# Substitutions in a nanobody against the quinol monooxygenase YgiN

The starting design was a 117-residue nanobody directed at the quinol monooxygenase YgiN from Stackebrandtia. All structures and binding outcomes here are predictions from modeled complexes, not measurements. Numbering is sequential along each chain and follows no antibody scheme.

Target: MIIVHAEVRLLPEHRDAGLRLLRELAERTRSGDRGCLEYRYHVDVDDPLRLVCVEVWTDEAALREHLAAPHMNDPRSRFSEYTDGSEQVRVYRAEPVRPEAITG

Starting design: EVQLVESGGGLVQPGGSLRLSCVGSGRGFFTWTMGWYRQAPGQEPEFLARISMYGGTNYADSVKGRFTISRDLAKSTVYLQMDYLKPEDTAVYYCNAYSESTGDEAWGQGTQVTVSS

The predicted pose of the binder on its target:
Amino acid sequence: MIIVHAEVRLLPEHRDAGLRLLRELAERTRSGDRGCLEYRYHVDVDDPLRLVCVEVWTDEAALREHLAAPHMNDPRSRFSEYTDGSEQVRVYRAEPVRPEAITG
Amino acid sequence: EVQLVESGGGLVQPGGSLRLSCVGSGRGFFTWTMGWYRQAPGQEPEFLARISMYGGTNYADSVKGRFTISRDLAKSTVYLQMDYLKPEDTAVYYCNAYSESTGDEAWGQGTQVTVSS
Repeated sequence: MIIVHAEVRLLPEHRDAGLRLLRELAERTRSGDRGCLEYRYHVDVDDPLRLVCVEVWTDEAALREHLAAPHMNDPRSRFSEYTDGSEQVRVYRAEPVRPEAITG
Repeated sequence: EVQLVESGGGLVQPGGSLRLSCVGSGRGFFTWTMGWYRQAPGQEPEFLARISMYGGTNYADSVKGRFTISRDLAKSTVYLQMDYLKPEDTAVYYCNAYSESTGDEAWGQGTQVTVSS
């Protein structure tokens, strides 16, 4: 499975509009994108403008399809106007483990 | 490993336009942050532009409004559209790829851009 941490920072004057757009994007992704196991935005407790999307995908193909999907490439989107451009994305290949396998 | 091949360099007149291409390959390449740098003789390399996996872009102030980075995920290609070129833009242009997850980095071999009348 593939884990993604996508960090963005919203501009203060656009925080509400940015949050609405990201909520809609996440709902669309969870309901419609093949192989989406998780897609959820979290707000940094120390910076209410900084968000990380925690994503879990079944495989690389699912993530690639997500990146190519129409809702991720909407020319009418105003999202770039809502951020400061400091986007950072980290991608990991991972397997779930049972907690008892770690602790003994 | 990620491998990068630039193309599209050449000779162009001042005020002209040029489009550079960078074809990438390798496992997981489409997840890396891609960028462009340039180096003129006797100078330090200069960052120009970058684009993340989700399409967020950043530009150096020296090229904002004239250069545009973009990519085509299906072709594994990143582009640098350069407009209103000046003699000062003459340099070797390098494609760069960077994984924020691992710190791994890859560079192309470079492509020459020469702006002269």

The nanobody sat across helical and strand surfaces of the target. Its CDR1 Phe30 rested on the target's helical Leu63, Arg64 and Leu67, while CDR2 Met53 bridged those leucines and the strand residues Val89 and Val91. Also in CDR2, Ser52 hydrogen-bonded to target Glu87, and Tyr54 reached target Glu55 and His66. CDR3 met the strand at target Gln88 and Val91.

Each variant was built on and compared with the best design so far, called the reference. Substitutions always refer to the binder.

## 1. p.Phe30Arg

Our model suggests that p.Phe30Arg severely hindered recognition of the target. The CDR1 ring had covered target Leu63, Arg64 and Leu67, and with arginine no reliable pose emerged. A positive charge probably suited neither the leucines nor the neighboring target arginine.

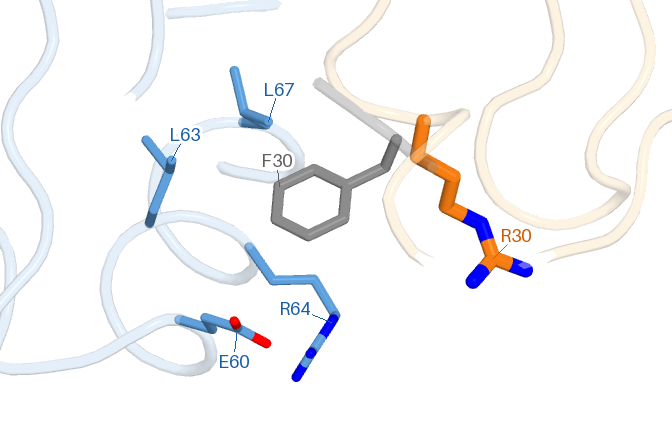
Close-up of p.Phe30Arg with target Glu60, Leu63, Arg64 and Leu67, showing the old side chain in gray, the new in orange and target residues in blue. Here and below, any dashes link polar atoms that lie close in one sampled model; the text follows the consensus of the predictions, so the two can differ.

## 2. p.Arg27Tyr and p.Tyr54Leu

Together, p.Arg27Tyr and p.Tyr54Leu were predicted to be affinity-neutral. In CDR1, Arg27 had only grazed target Glu60 and Arg93, whereas tyrosine hydrogen-bonded to Glu60. Leu54 gave up the hydrogen bonds to target Glu55 and His66 and settled among Ala6, Phe79, Glu87 and Val89. Gains and losses may have canceled, and the reference stayed.

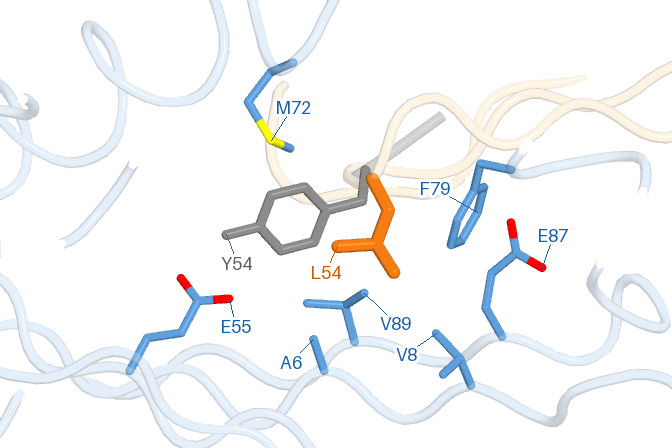
Close-up of p.Tyr54Leu with target Ala6, Glu55, Phe79, Glu87 and Val89.

## 3. p.Tyr54Phe and p.Ser101Thr

The variant with p.Tyr54Phe and p.Ser101Thr was predicted to bind worse. Lacking a hydroxyl, Phe54 lost the bonds to target Glu55 and His66 and lay against Ala6, Val8, Glu87 and Val89. In CDR3, Thr101 kept the bond to the target's Val91 backbone and added contact with Arg90 and Tyr92. Keeping the ring without its polar anchor may have been costly, but neither substitution was isolated.

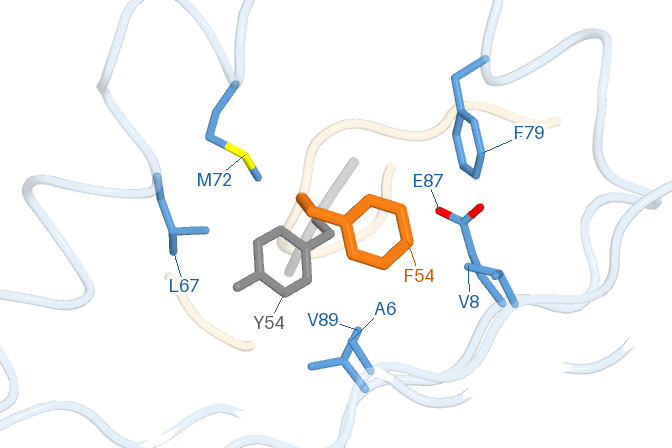
Close-up of p.Tyr54Phe with target Ala6, Val8, Glu87 and Val89.

## 4. p.Ser52Thr

Our model suggests that p.Ser52Thr enhanced recognition of the target. Threonine preserved serine's contact and hydrogen bond with target Glu87, while binder Arg50 gained bonds to the target backbone at Gly85 and Glu87. The β-branched side chain may have steadied CDR2 against this loop. The variant became the reference.

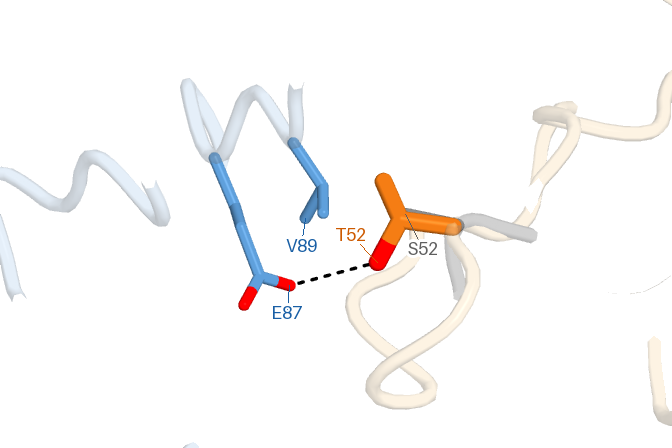
Close-up of p.Ser52Thr with target Glu87 and Val89.

## 5. p.Tyr54Asn and p.Glu100Asn

The pair p.Tyr54Asn and p.Glu100Asn was an affinity-enhancing change in the modeled complex. Asn54 abandoned most of tyrosine's contacts, keeping target Met72 and gaining a hydrogen bond to Glu87. In CDR3, Asn100 retained glutamate's contact with target Gln88 and its bond to the Val89 backbone.

Binder Thr57 gained bonds to target Ser80, although some CDR2 bonds to the target's Gly85 and Glu87 disappeared. A smaller residue 54 may have let CDR2 reseat, or removing a negative charge near Glu87 may have helped. Both substitutions entered the reference.

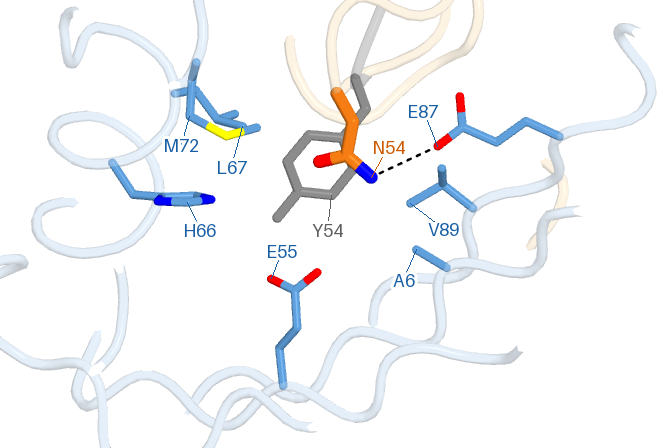
Close-up of p.Tyr54Asn with target Glu55, His66, Met72 and Glu87.

## 6. p.Met53Arg and p.Asn58Val

The variant with p.Met53Arg and p.Asn58Val was expected to bind far worse. Arg53 formed a salt bridge with target Glu55 but lost methionine's contacts with Val4, Leu63 and Val91. Val58 touched target Gly85 as asparagine had. The likelier culprit was arginine, whose ion pair may not have repaid placing a charge in hydrophobic surroundings.

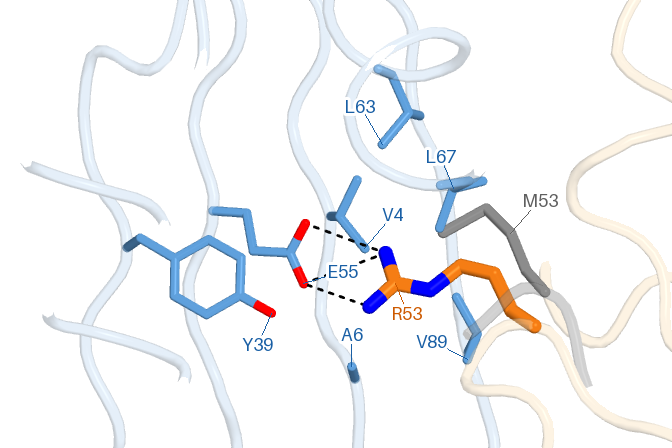
Close-up of p.Met53Arg with target Val4, Glu55, Leu63, Leu67 and Val89.

## 7. p.Thr31Asn and p.Arg50Ser

Our model suggests that p.Thr31Asn with p.Arg50Ser greatly hindered recognition. Thr31 in CDR1 had touched target Val91, and Arg50 in CDR2 had bonded to the Gly85 backbone. The variant could not be placed with confidence. Asparagine lacks threonine's methyl group and serine lacks arginine's reach, so either could have been responsible.

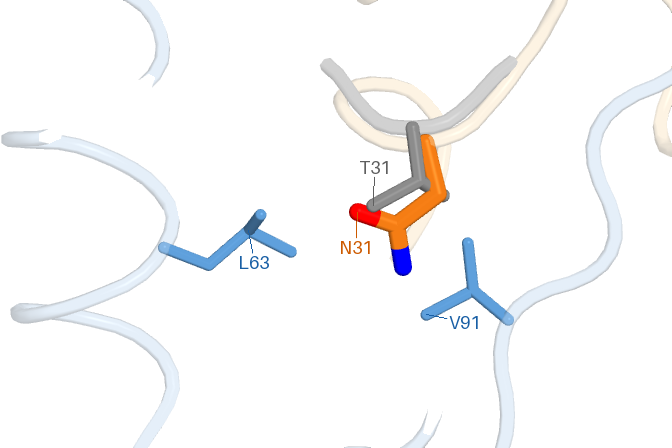
Close-up of p.Thr31Asn, laid onto the earlier design's pose, with target Leu63 and Val91.

## 8. p.Phe30Gly and p.Gly56His

Combining p.Phe30Gly with p.Gly56His reduced predicted affinity. Gly30 made no lasting contact, leaving the target's helical patch without its ring. In CDR2, His56 went beyond glycine's glancing contacts to meet target Phe79 and hydrogen-bond to Glu87, while binder Thr57 lost a bond to Ser80. The missing ring probably outweighed anything histidine added.

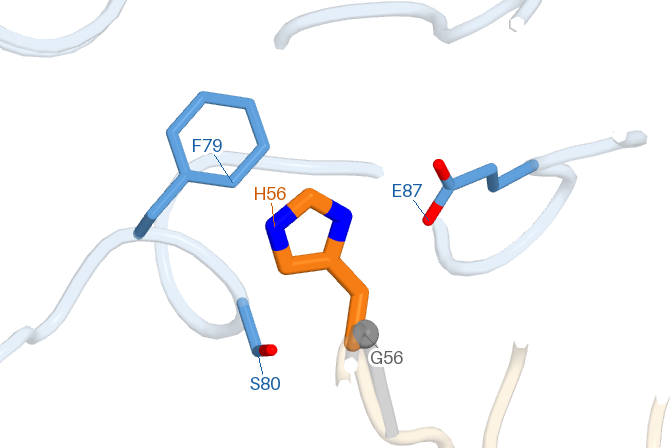
Close-up of p.Gly56His with target Phe79, Ser80 and Glu87.

## 9. p.Phe30Pro and p.Thr31Leu

The variant with p.Phe30Pro and p.Thr31Leu was predicted to bind much worse. Pro30 only brushed target Arg64 and Leu67 and no longer met Leu63. Leu31 kept target Val91 and reached Leu63, but this apparently could not replace the ring. Proline may also have distorted CDR1.

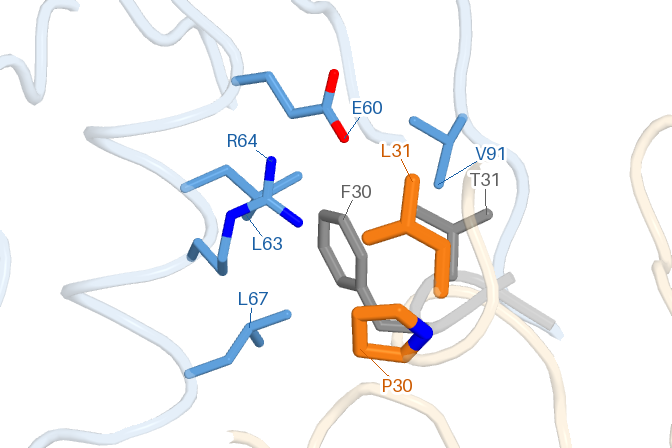
Close-up of p.Phe30Pro and p.Thr31Leu with target Leu63, Arg64, Leu67 and Val91.

## 10. p.Thr52Ser and p.Asn100Pro

Our model suggests that p.Thr52Ser with p.Asn100Pro hindered recognition. Ser52 still hydrogen-bonded to target Glu87 but lost its close packing there, and binder Asn54 lost its Glu87 bond. Pro100 touched target Val89 without bonding to its backbone, and left Gln88. The reversion alone could explain the decline, given the earlier gain from threonine, though proline may have contributed.

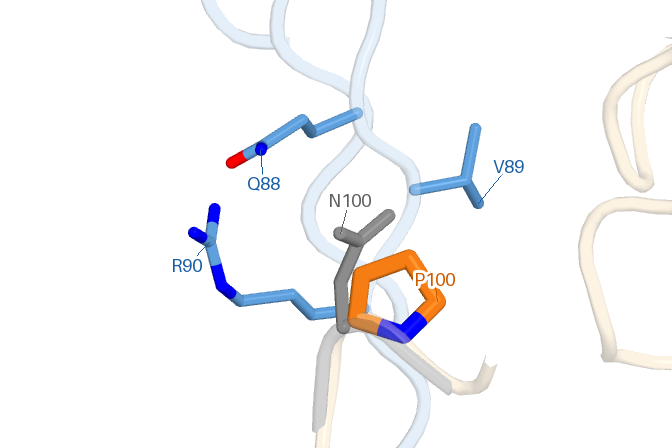
Close-up of p.Asn100Pro with target Gln88, Val89 and Arg90.

## 11. p.Phe30Tyr and p.Gly56Ser

In the modeled complex, p.Phe30Tyr with p.Gly56Ser was affinity-neutral. Tyr30 preserved the contacts with target Leu63, Arg64 and Leu67 and added a hydrogen bond to Glu60. Ser56 leaned on target Glu87, which glycine had merely skimmed. Retaining the ring seemed to matter more than the added contacts, and the reference stood.

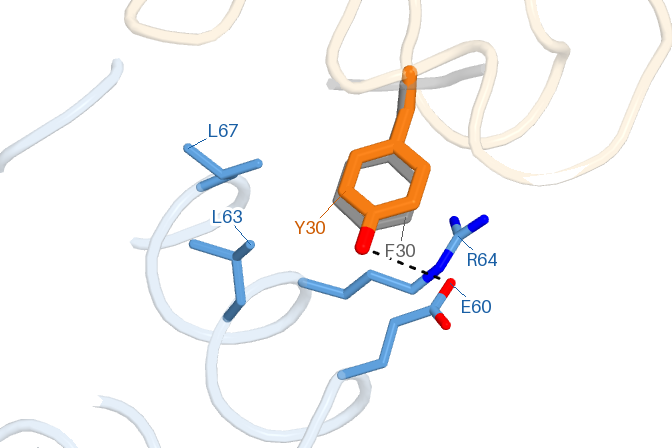
Close-up of p.Phe30Tyr with target Glu60, Leu63, Arg64 and Leu67.

## 12. p.Met34Val and p.Asn100Gln

The variant with p.Met34Val and p.Asn100Gln was predicted to bind about as well as the reference. Neither methionine nor valine at CDR1 position 34 engaged the target consistently. The longer Gln100 kept target Gln88 but dropped the bond to the Val89 backbone, suggesting that bond was dispensable. Neither substitution was kept.

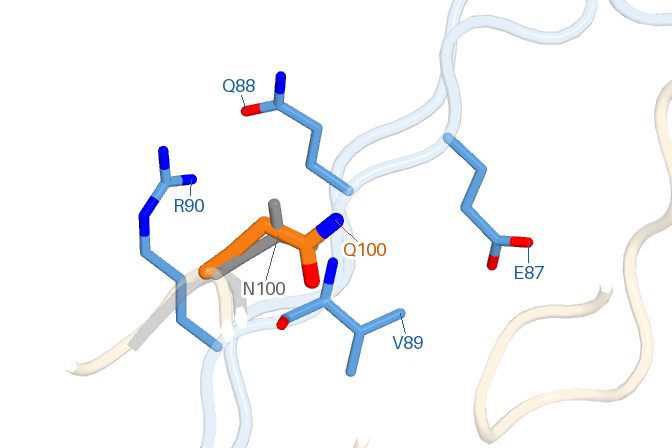
Close-up of p.Asn100Gln with target Glu87, Gln88, Val89 and Arg90.

## 13. p.Asn54Lys

Our model suggests that p.Asn54Lys had little effect on recognition. Lysine kept target Met72 and traded the Glu87 bond for a salt bridge with Glu55, a hydrogen bond to Tyr39 and contacts with Ala6 and Val89. The cost of desolvating its charge may have offset these gains. Asparagine remained in the reference.

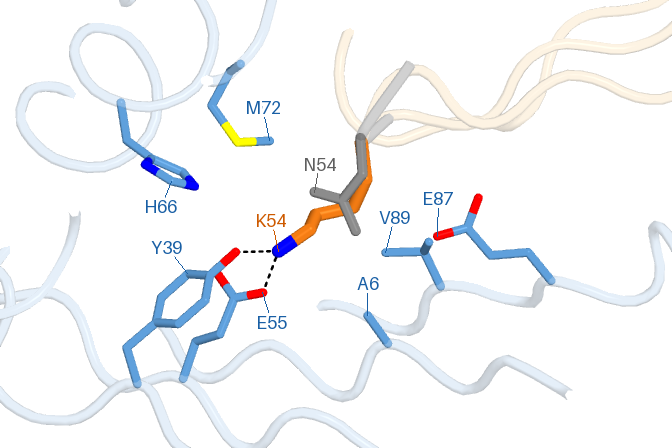
Close-up of p.Asn54Lys with target Ala6, Tyr39, Glu55, Met72, Glu87 and Val89.

## 14. p.Phe30Lys and p.Asn100Thr

Together, p.Phe30Lys and p.Asn100Thr sharply reduced predicted affinity. No dependable pose remained to show what became of the contacts of Phe30 with the target helix or Asn100 with the strand. The resemblance to p.Phe30Arg pointed toward lysine as the cause, although threonine could not be cleared.

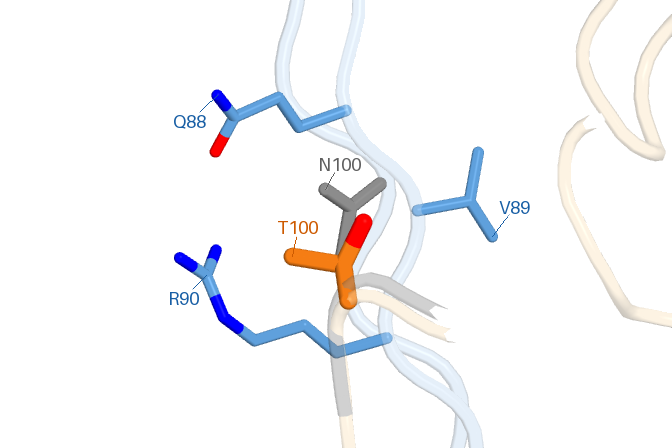
Close-up of p.Asn100Thr with target Gln88, Val89 and Arg90.

## 15. p.Asn58Lys and p.Asn100Gln

The variant with p.Asn58Lys and p.Asn100Gln was expected to bind about equally well. Lys58 touched target Gly85 as before, Gln100 again kept only Gln88, and binder Asn54 lost its bond to target Glu87. Positions 58 and 100 appeared to have some latitude. The reference was unchanged.

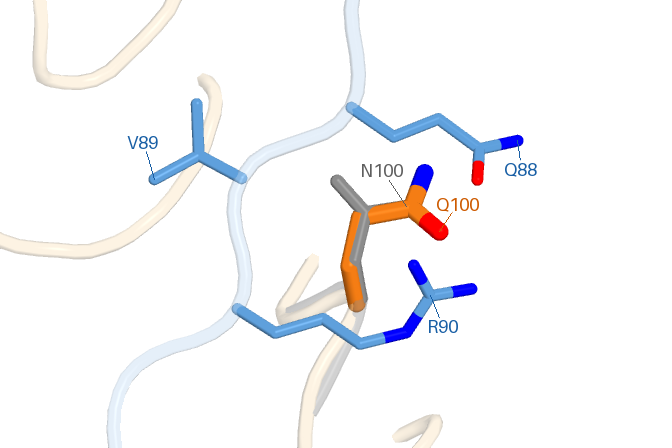
Close-up of p.Asn100Gln with target Gln88, Val89 and Arg90.

## 16. p.Thr52Ser and p.Asn54Tyr

Our model suggests that p.Thr52Ser with p.Asn54Tyr strongly hindered recognition. Ser52 held onto target Glu87, and Tyr54 recovered its broad contacts, including bonds to Glu55 and His66. Binder Gly56 regained its backbone bond to Glu87, but Arg50 and Thr57 lost their bonds to target Gly85 and Ser80. The original residues may have favored a poorer seating of CDR2, despite tyrosine's extensive contacts.

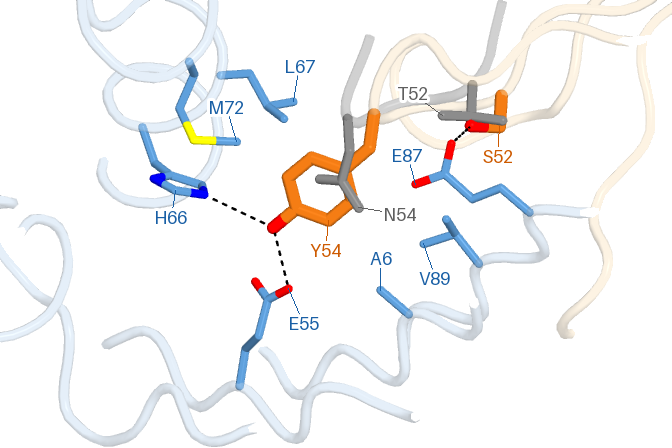
Close-up of p.Asn54Tyr and p.Thr52Ser with target Glu55, His66, Leu67, Met72 and Glu87.

## 17. p.Gly28Asp and p.Gly56Asn

The pair p.Gly28Asp and p.Gly56Asn enhanced predicted affinity. Both glycines had made only marginal contact. Asp28 in CDR1 formed a salt bridge with target Arg93, despite approaching the like-charged Glu60. Asn56 lay against target Phe79 and hydrogen-bonded to Glu87, while binder Thr57 lost a bond to Ser80. Either new side chain could have supplied the gain, and both entered the reference.

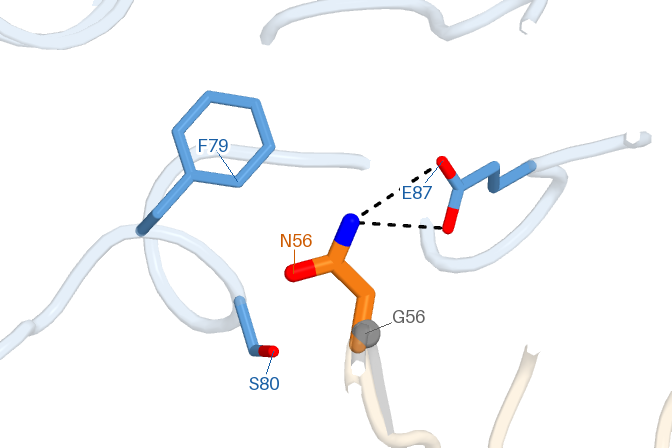
Close-up of p.Gly56Asn with target Phe79, Ser80 and Glu87.

## 18. p.Thr57Leu

The p.Thr57Leu variant was predicted to bind about as well. Leucine kept the backbone hydrogen bond to target Ser80 and added packing there, while binder Asn56 switched its bond from target Glu87 to Thr83. A main-chain bond can survive a side-chain change, which may explain the tolerance. Threonine was retained.

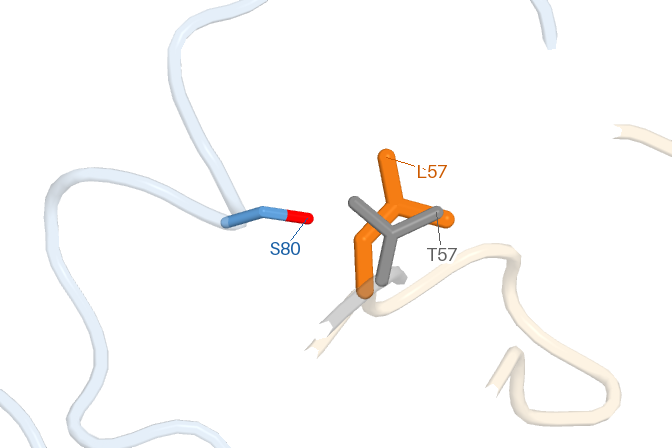
Close-up of p.Thr57Leu with target Ser80.

## The final design and what the target wants

The best design was variant 17, carrying p.Gly28Asp, p.Ser52Thr, p.Tyr54Asn, p.Gly56Asn and p.Glu100Asn. Its interface was modeled with confidence, and its predicted binding was far better than that of the starting design.

Final design: EVQLVESGGGLVQPGGSLRLSCVGSGRDFFTWTMGWYRQAPGQEPEFLARITMNGNTNYADSVKGRFTISRDLAKSTVYLQMDYLKPEDTAVYYCNAYSNSTGDEAWGQGTQVTVSS

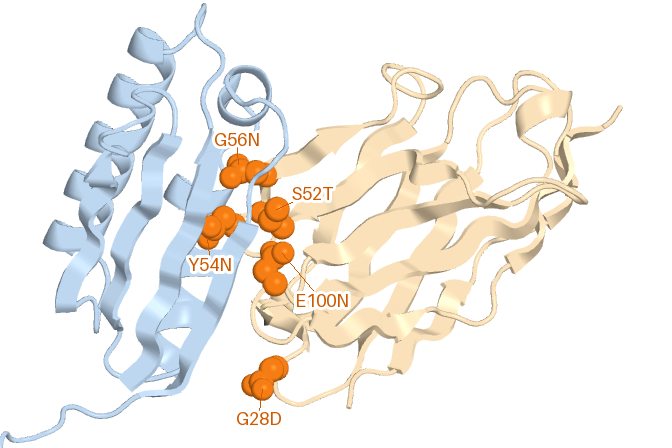
The whole final complex, with the target in pale blue, the binder in pale orange and side chains that differ from the start as orange spheres.

The predictions favored a hydrophobic center: an aromatic ring at binder position 30 over target Leu63, Arg64 and Leu67, and Met53 between the target's helix and strand valines. Binder Thr31 and Arg50 seemed worth keeping, although they were never tested singly.

Around target Glu87, the predictions favored compact polar side chains, with threonine at binder position 52 having the clearest support. Asparagine at 54, 56 and 100 and aspartate at 28, facing target Arg93, all arrived in pairs, so their individual contributions remained uncertain. Lysine served equally at 54, and positions 57, 58 and 100 allowed some variation.

The predictions argued against removing the ring at binder position 30, placing positive charge at 30 or 53 and, more tentatively, putting an aromatic ring at 54. Extra hydrogen bonds and salt bridges did not reliably improve predicted binding, and appeared worth pursuing only with the hydrophobic center intact.